Engineer: The target is a thermonuclease family protein from Fusobacteriaceae, possibly just one domain of it: MLAQTITGNVSYVSDGDTLHLVSNGEKYKIRFYGIDAPESSQDYGLEAKEFVMERVFGKPVRVEVMDTDRYGRKIGKIYYGNGTYLNKEVVRAGYAWHYRQYAPNDSDIKQAEAAARSSKIGLWRSSSPGLSQITCKLDS

The starting design is a 66-residue minibinder: NKAEKYLKIMMELAIRLLAKGDLKLMIILQDYYHELDEKVENGEIDIDFEKYAKKIEFYKKYLKEN

Computed backbone of the complex, before any changes:
Amino acid sequence: MLAQTITGNVSYVSDGDTLHLVSNGEKYKIRFYGIDAPESSQDYGLEAKEFVMERVFGKPVRVEVMDTDRYGRKIGKIYYGNGTYLNKEVVRAGYAWHYRQYAPNDSDIKQAEAAARSSKIGLWRSSSPGLSQITCKLDS
Amino acid sequence: NKAEKYLKIMMELAIRLLAKGDLKLMIILQDYYHELDEKVENGEIDIDFEKYAKKIEFYKKYLKEN
């Protein structure tokens, strides 16, 4: 198939793993491939959203489309600047988890999560990753 | 067409807010942009454009004074 690449300017950042872009006048809703970020109302959710906005809002990005979900969202790898892999950078900064169920073999994201965890940054600031997940659940 | 004008203005203002580091105000404006964009996409007929015009004037004044 059907390696689809979309190039456009980022018009809206919903959270750390979801944004909209406009390409040739058409709006695309993009879900970041292989990562899961906290919602904007959860711990680190605003920080994740801000991380993405600071890097790409109002700027061109290139999206390598990996899938389209049943709701029409494109699921993709997002690159900006000189080829910086944004999905990886969000995880490396400690603002998203590797979504292993969907992207079990993405070595860039896997390594980024390991580095963020060992550095105890963002979502990993506590000594126990399970406590971070439990804290997110308890906040709801 | 009025929606296109306001969407462009709100986008330009949001970019300026981001450049100044006013992230909280930028996020609020981005939510207004998203709201209007969704209303247009859904074919909403009775859009309260004065709501968006007032927000645009607020942000223009803020950026001029700060």

Where do they meet?

Analyst: Every structure here is predicted, and every verdict on binding is computed from those structures rather than measured. The site centres on the target's hydrophobic Met53 and Phe57, with acidic Glu50 and Glu54 on one side and strands carrying Ser11, Tyr12, Val13 and Lys27 on the other.

The binder's first helix sets Met11, Ala14, Ile15 and Leu18 against target Phe57. Its second helix covers target Met53 with Met26 and Ile27, hydrogen-bonds to the target's Val13 backbone through Gln30, and offers Asp37, Glu38 and Glu41 to target Lys27. Each trial is compared with the parent, the best design so far.

Engineer: How does the binder fare with p.Leu18Arg/p.Ile28Glu/p.Leu36Lys?

Analyst: It ranks worse, so the parent stays. Binder Leu18 lies against target Glu54 and Phe57, while Ile28 and Leu36 in the binder's second helix make no steady target contact. The variant has no reliable placement. Swapping three hydrophobic side chains for charged ones could disturb the fold or the interface, but no single change can be blamed.

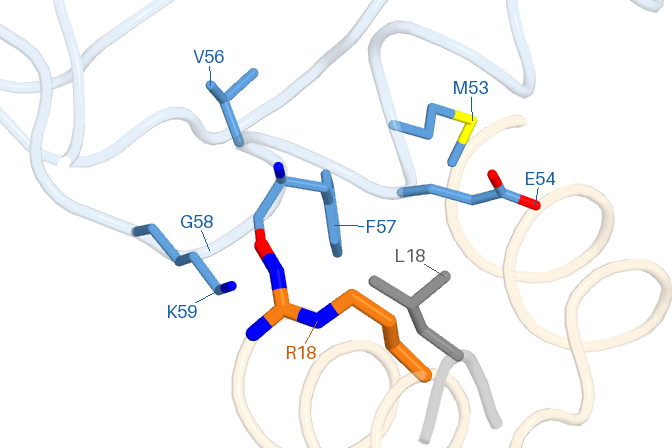
The p.Leu18Arg change near target Glu54, Phe57 and Lys59, with the old side chain gray, the new one orange and target residues blue. These views use one predicted model apiece and draw its polar contacts as dashes; only those that persist from model to model count as bonds in the text.

Engineer: What about p.Leu18Glu/p.Gln30Thr/p.Glu41Gln?

Analyst: Predicted affinity decreases, and the set is dropped. The binding position becomes uncertain, so any explanation rests on the parent. Binder Glu18 would bring an acid near target Glu54, Thr30 may be too short to reach the target's Val13 backbone, and Gln41 cannot form a salt bridge with target Lys27. These effects cannot be separated here.

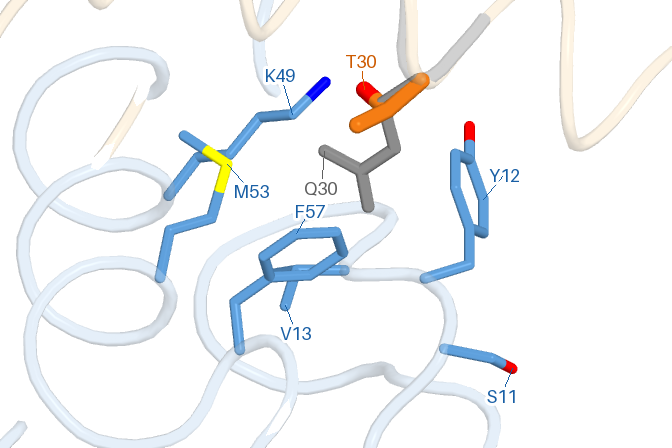
The p.Gln30Thr change, laid onto the parent's pose near target Tyr12, Val13 and Phe57.

Engineer: What does p.Glu41Arg do?

Analyst: It ranks far better and becomes the parent. The glutamate's salt bridge to target Lys27 is gone, but arginine lies along that lysine and hydrogen-bonds to the backbone of Gly25 in a target loop. Binder Leu18 also gains contact with target Met53, and binder Asp31 a hydrogen bond to target Tyr12. Arginine's reach and hydrogen-bond donors apparently outweigh having two positive charges close together.

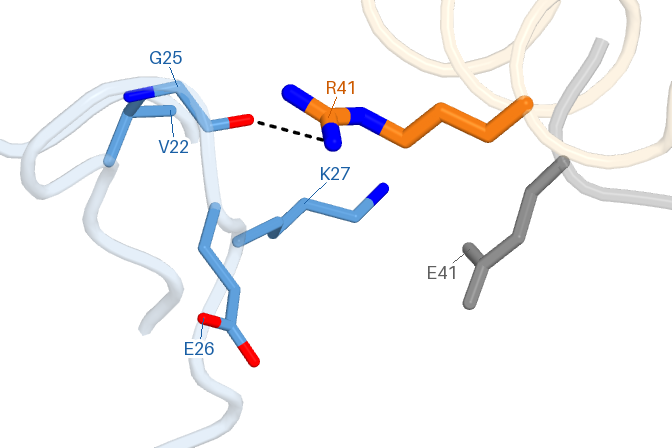
The p.Glu41Arg change beside target Gly25, Glu26 and Lys27.

Engineer: And p.Met26Leu, in the second helix?

Analyst: Predicted affinity increases greatly, and the change is kept. Both side chains rest on target Met53 and Phe57. Binder Gln30 now touches Met53, while binder Leu18 loses it and binder Ile15 leaves target Phe57 and Gly58. Branched, less flexible leucine may fit this hydrophobic patch more snugly, though the contacts alone do not explain so large a gain.

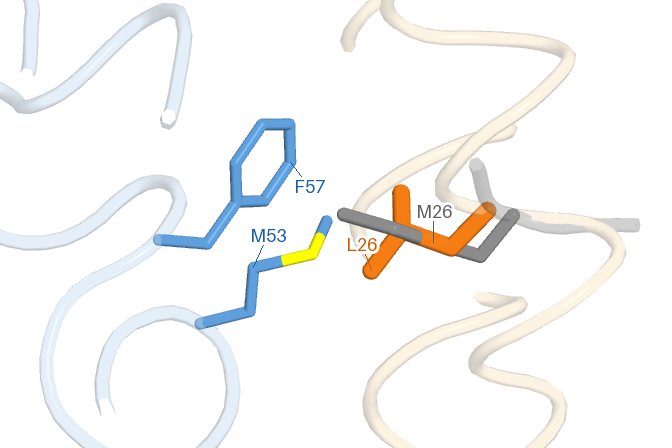
The p.Met26Leu change with target Met53 and Phe57.

Engineer: How does p.Ala53Gly, in the binder's third helix, compare?

Analyst: It ranks about the same, so the parent stands. Neither alanine nor glycine has a lasting contact with the target. Glycine generally makes a helix less stable, but no such cost shows in this ranking.

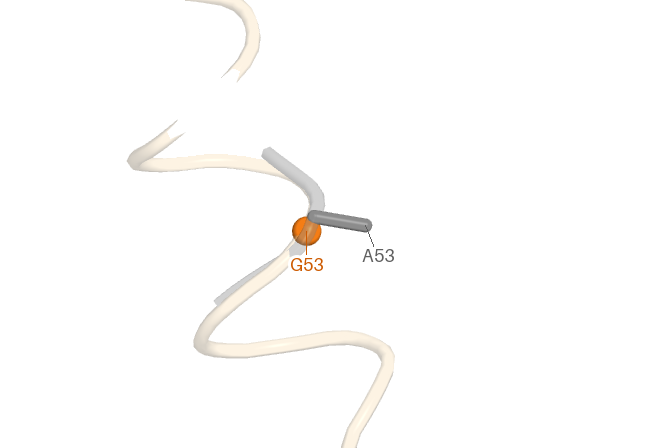
The p.Ala53Gly change, with no target residue close enough to draw.

Engineer: What happens with p.Ile27Ala?

Analyst: It is predicted to weaken binding and is set aside. In the parent's second helix, isoleucine reaches target Lys49 and Met53, whereas alanine keeps only Met53. Binder Leu18 picks up target Glu54, and binder Gln30 settles against target Val13, but in this parent those gains seem not to repay the lost hydrophobic surface.

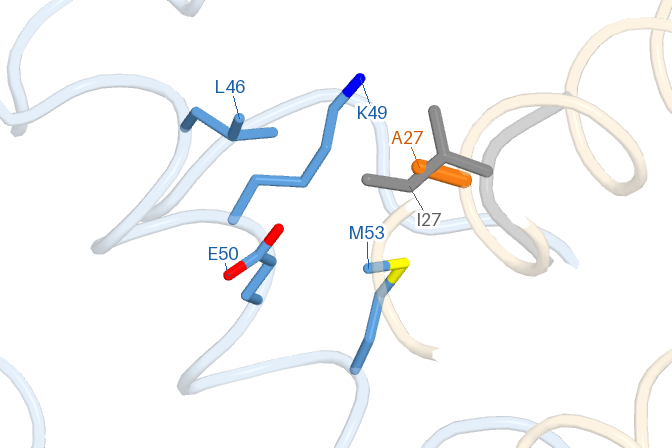
The p.Ile27Ala change near target Lys49, Glu50 and Met53.

Engineer: And the combination p.Leu18Arg/p.Ile27Ala/p.Ala53Gly?

Analyst: It ranks better, and all three changes pass into the parent. Where binder Leu18 touches only target Phe57, arginine spans target Glu54, Phe57 and Lys59 and hydrogen-bonds to the Phe57 backbone, despite the lysine's like charge. Binder Ile15 regains target Gly58, binder Ala27 touches only target Met53, and binder Gly53 stays off the interface.

Since neither of the other changes helps alone, arginine is a plausible source of the gain, but that is an inference. It also appears in the first trial's lower-ranked variant, so its surroundings may matter.

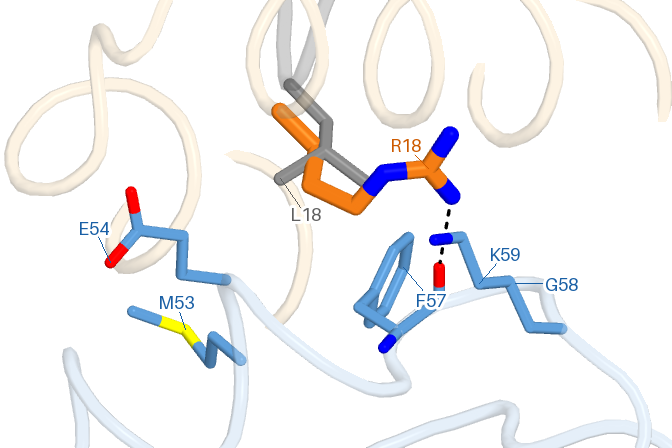
The p.Leu18Arg change beside target Glu54, Phe57, Gly58 and Lys59.

Engineer: Where does p.Leu23Lys land?

Analyst: By the model, this variant is far less likely to bind. Leu23, in the binder's second helix, rests against target Glu50 and Glu54. Lysine might seem a natural partner for those acids, yet no dependable complex emerges. Leucine probably suits the site by covering the nonpolar stems of their side chains, and it stays.

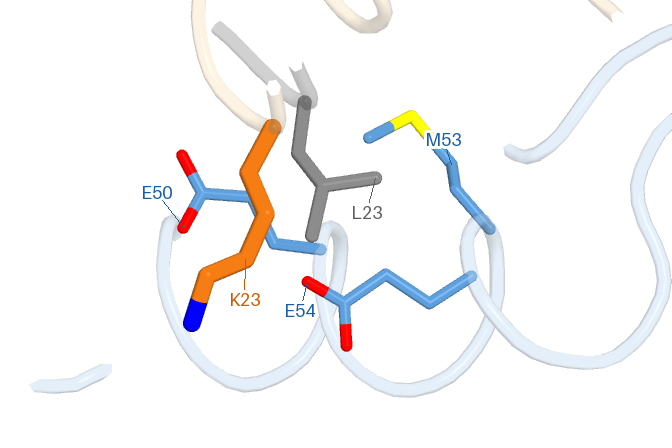
The p.Leu23Lys change with target Glu50, Met53 and Glu54.

Engineer: What is the prediction for p.Gln30Glu?

Analyst: Predicted affinity decreases sharply, so glutamine remains. Binder Gln30 sits among target Tyr12, Val13, Met53 and Phe57 and hydrogen-bonds to the Val13 backbone. With glutamate, the binder cannot be placed with confidence. The shapes are nearly identical, so the likely causes are losing the amide's hydrogen-bond donor and putting a charge among hydrophobic neighbours.

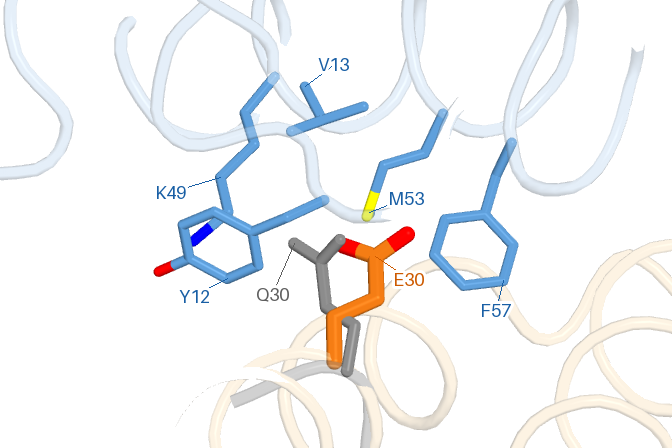
The p.Gln30Glu change, laid onto the parent's pose near target Tyr12, Val13, Met53 and Phe57.

Engineer: And next door, p.Asp31Glu?

Analyst: It is predicted to be harmless, with no gain to displace the parent. The longer acid keeps the hydrogen bond to target Tyr12, leans on that residue and adds a salt bridge to target Lys49. Meanwhile, binder Gln30 loses target Met53. These effects may cancel, or an exposed salt bridge may simply be worth little.

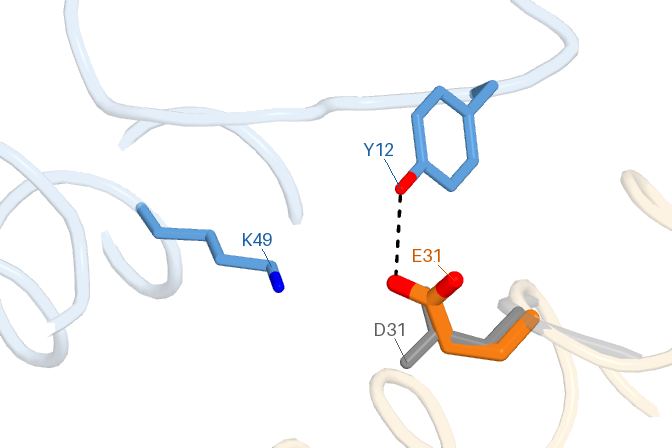
The p.Asp31Glu change with target Tyr12 and Lys49.

Engineer: How does p.Ala27Trp do?

Analyst: It ranks far worse and is discarded. Alanine touches only target Met53, while tryptophan also reaches target Leu46 and Lys49, so lost contacts do not explain the result. The bulky ring may keep the second helix from seating comfortably. Touching more of the target need not mean a better fit.

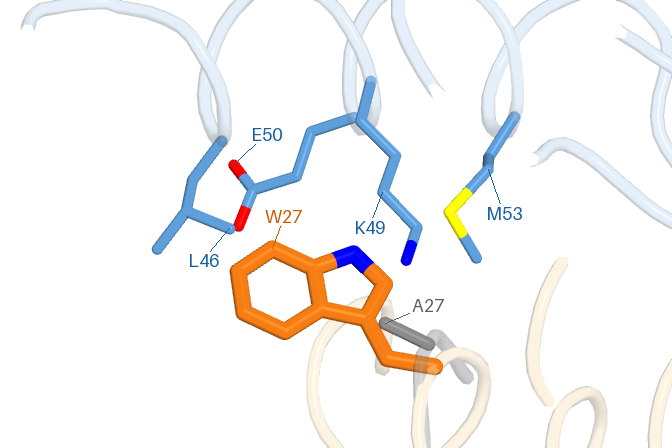
The p.Ala27Trp change near target Leu46, Lys49 and Met53.

Engineer: What comes of p.Arg18Phe/p.Leu23Met/p.Gln30Glu?

Analyst: The set is predicted to be very harmful, and none of it is kept. No trustworthy arrangement emerges. Phenylalanine cannot make arginine's hydrogen bond to the target's Phe57 backbone, and methionine alters the shape facing target Glu50 and Glu54. Binder Glu30 ranks far worse by itself and could account for the drop, leaving the other two changes unjudged.

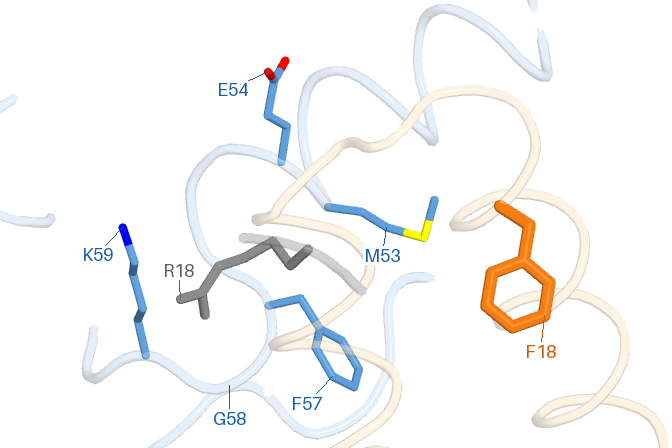
The p.Arg18Phe change, laid onto the parent's pose near target Glu54, Phe57 and Lys59.

Engineer: What about p.Leu26Arg?

Analyst: It is predicted to weaken binding severely, so leucine stays. Binder Leu26 covers target Met53 and Phe57 in the middle of the site, and with arginine the docking is uncertain. Those nonpolar side chains probably offer too little in return for stripping water from a large charged group.

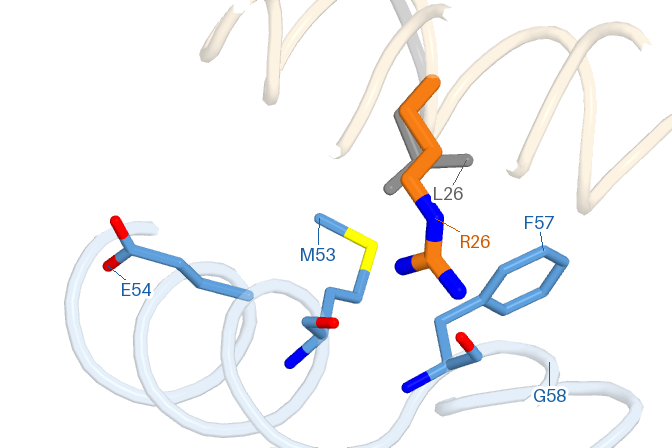
The p.Leu26Arg change, laid onto the parent's pose beside target Met53 and Phe57.

Engineer: How does p.Leu23Glu rank?

Analyst: It ranks far worse, leaving the parent unchanged. An acid replaces the leucine against target Glu50 and Glu54, and the binder has no well-defined position. Repulsion may contribute, but lysine also fares badly here, so losing leucine's nonpolar packing is the explanation that fits both.

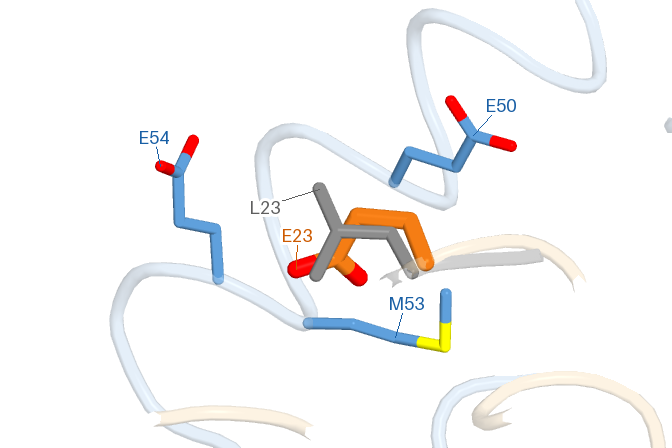
The p.Leu23Glu change, laid onto the parent's pose near target Glu50 and Glu54.

Engineer: And p.Arg18Lys, in the first helix?

Analyst: Predicted affinity decreases steeply, and arginine is retained. Lysine still touches target Glu54 and Phe57 and hydrogen-bonds to the Phe57 backbone. However, it no longer lies against target Lys59, and binder Ile15 loses target Gly58. Positive charge and that hydrogen bond appear insufficient, which suggests that arginine's broad, flat end matters for packing.

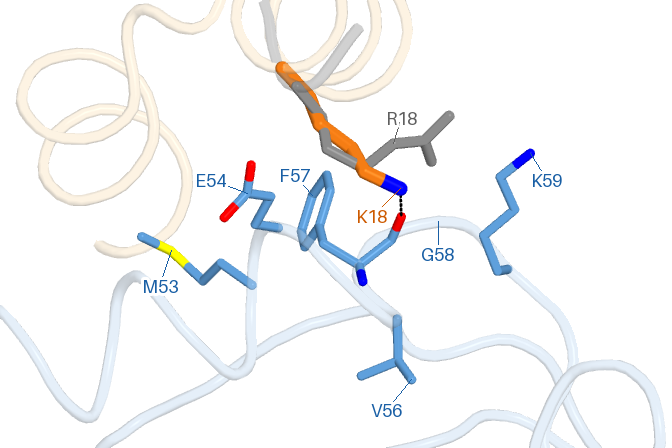
The p.Arg18Lys change beside target Glu54, Phe57, Gly58 and Lys59.

Engineer: What does p.Glu38Asp do?

Analyst: Predicted affinity is essentially unchanged, and the parent keeps glutamate. Either acid forms a salt bridge from the binder's second helix to target Lys27. That flexible lysine can presumably accommodate a partner one carbon shorter.

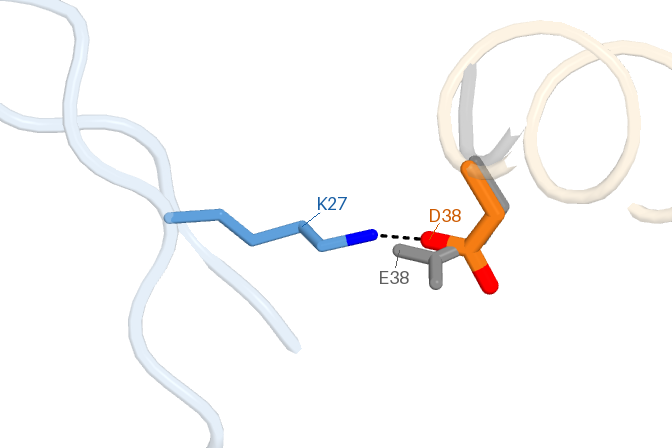
The p.Glu38Asp change with target Lys27.

Engineer: And its neighbour, p.Asp37Ser?

Analyst: This one is predicted to be harmful and is not adopted. Aspartate forms a salt bridge with target Lys27, whereas serine makes no persistent contact. Binder Arg41 also loses its hydrogen bond to target Gly25. The acid may both hold the lysine and help arginine sit beside it.

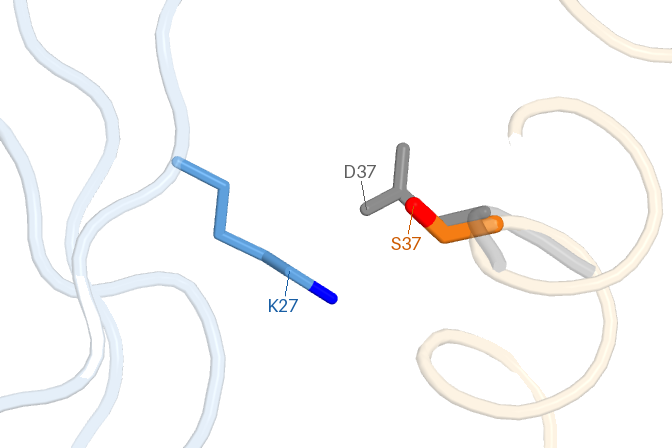
The p.Asp37Ser change with target Lys27.

Engineer: How does p.Asp31Tyr fare?

Analyst: The model makes it much less likely to bind, so aspartate stays. Binder Asp31 hydrogen-bonds to target Tyr12, but the variant's placement is too uncertain to read contacts from. Since glutamate is tolerated, the position may favor an acid near target Tyr12 and Lys49, or lack room for a ring.

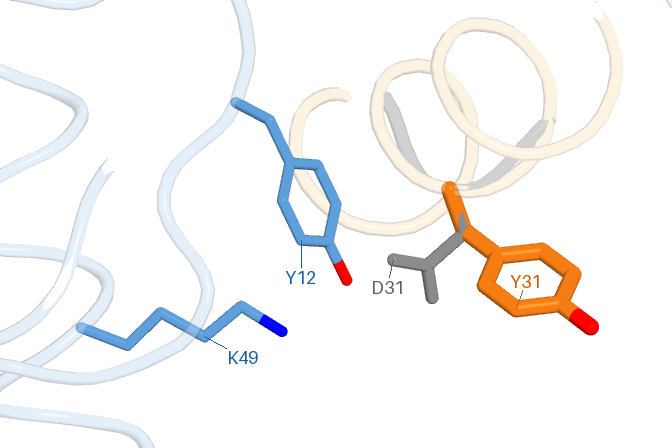
The p.Asp31Tyr change, laid onto the parent's pose near target Tyr12 and Lys49.

Engineer: Which design is best overall?

Analyst: The one carrying p.Leu18Arg/p.Met26Leu/p.Ile27Ala/p.Glu41Arg/p.Ala53Gly, which ranks far better than the start and has a confidently predicted interface: NKAEKYLKIMMELAIRLRAKGDLKLLAILQDYYHELDEKVRNGEIDIDFEKYGKKIEFYKKYLKEN

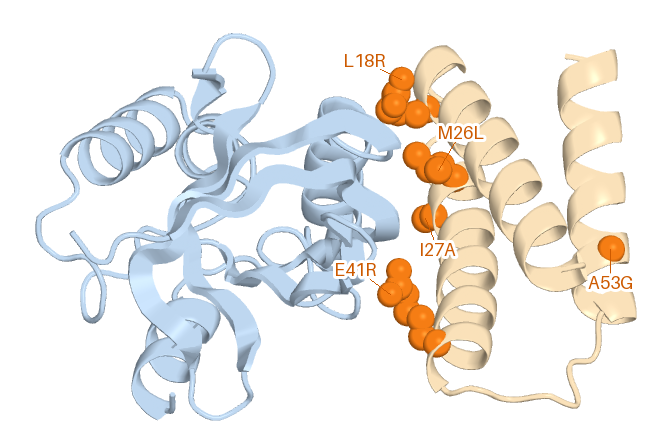
The whole final complex, with the target pale blue, the binder pale orange and side chains that differ from the start as orange spheres.

Engineer: So what does this target want from a binder?

Analyst: The predictions favor a close hydrophobic fit over target Met53 and Phe57, with leucine at binder position 26, supported by binder Met11, Ala14 and Ile15. They favor leucine at binder 23, even against acidic neighbours, and glutamine at binder 30 for its hydrogen bond to the target's Val13 backbone.

At the edges, they favor arginines at binder 18 and 41, each lying along a target lysine while bonding to target backbone. Acids suit binder 37 and 38, facing target Lys27, and binder 31, facing target Tyr12. Either acid serves at 31 or 38.

On the binder, the predictions argue against charge at 23, arginine at 26, glutamate at 30, large aromatic rings at 27 or 31, lysine at 18 and losing the acid at 37. Alanine at 27 belongs to the best design but ranks worse as a lone change, so it is no general recommendation. Overall, modelled binding appears to depend more on side-chain fit and backbone hydrogen bonds than on simply pairing opposite charges.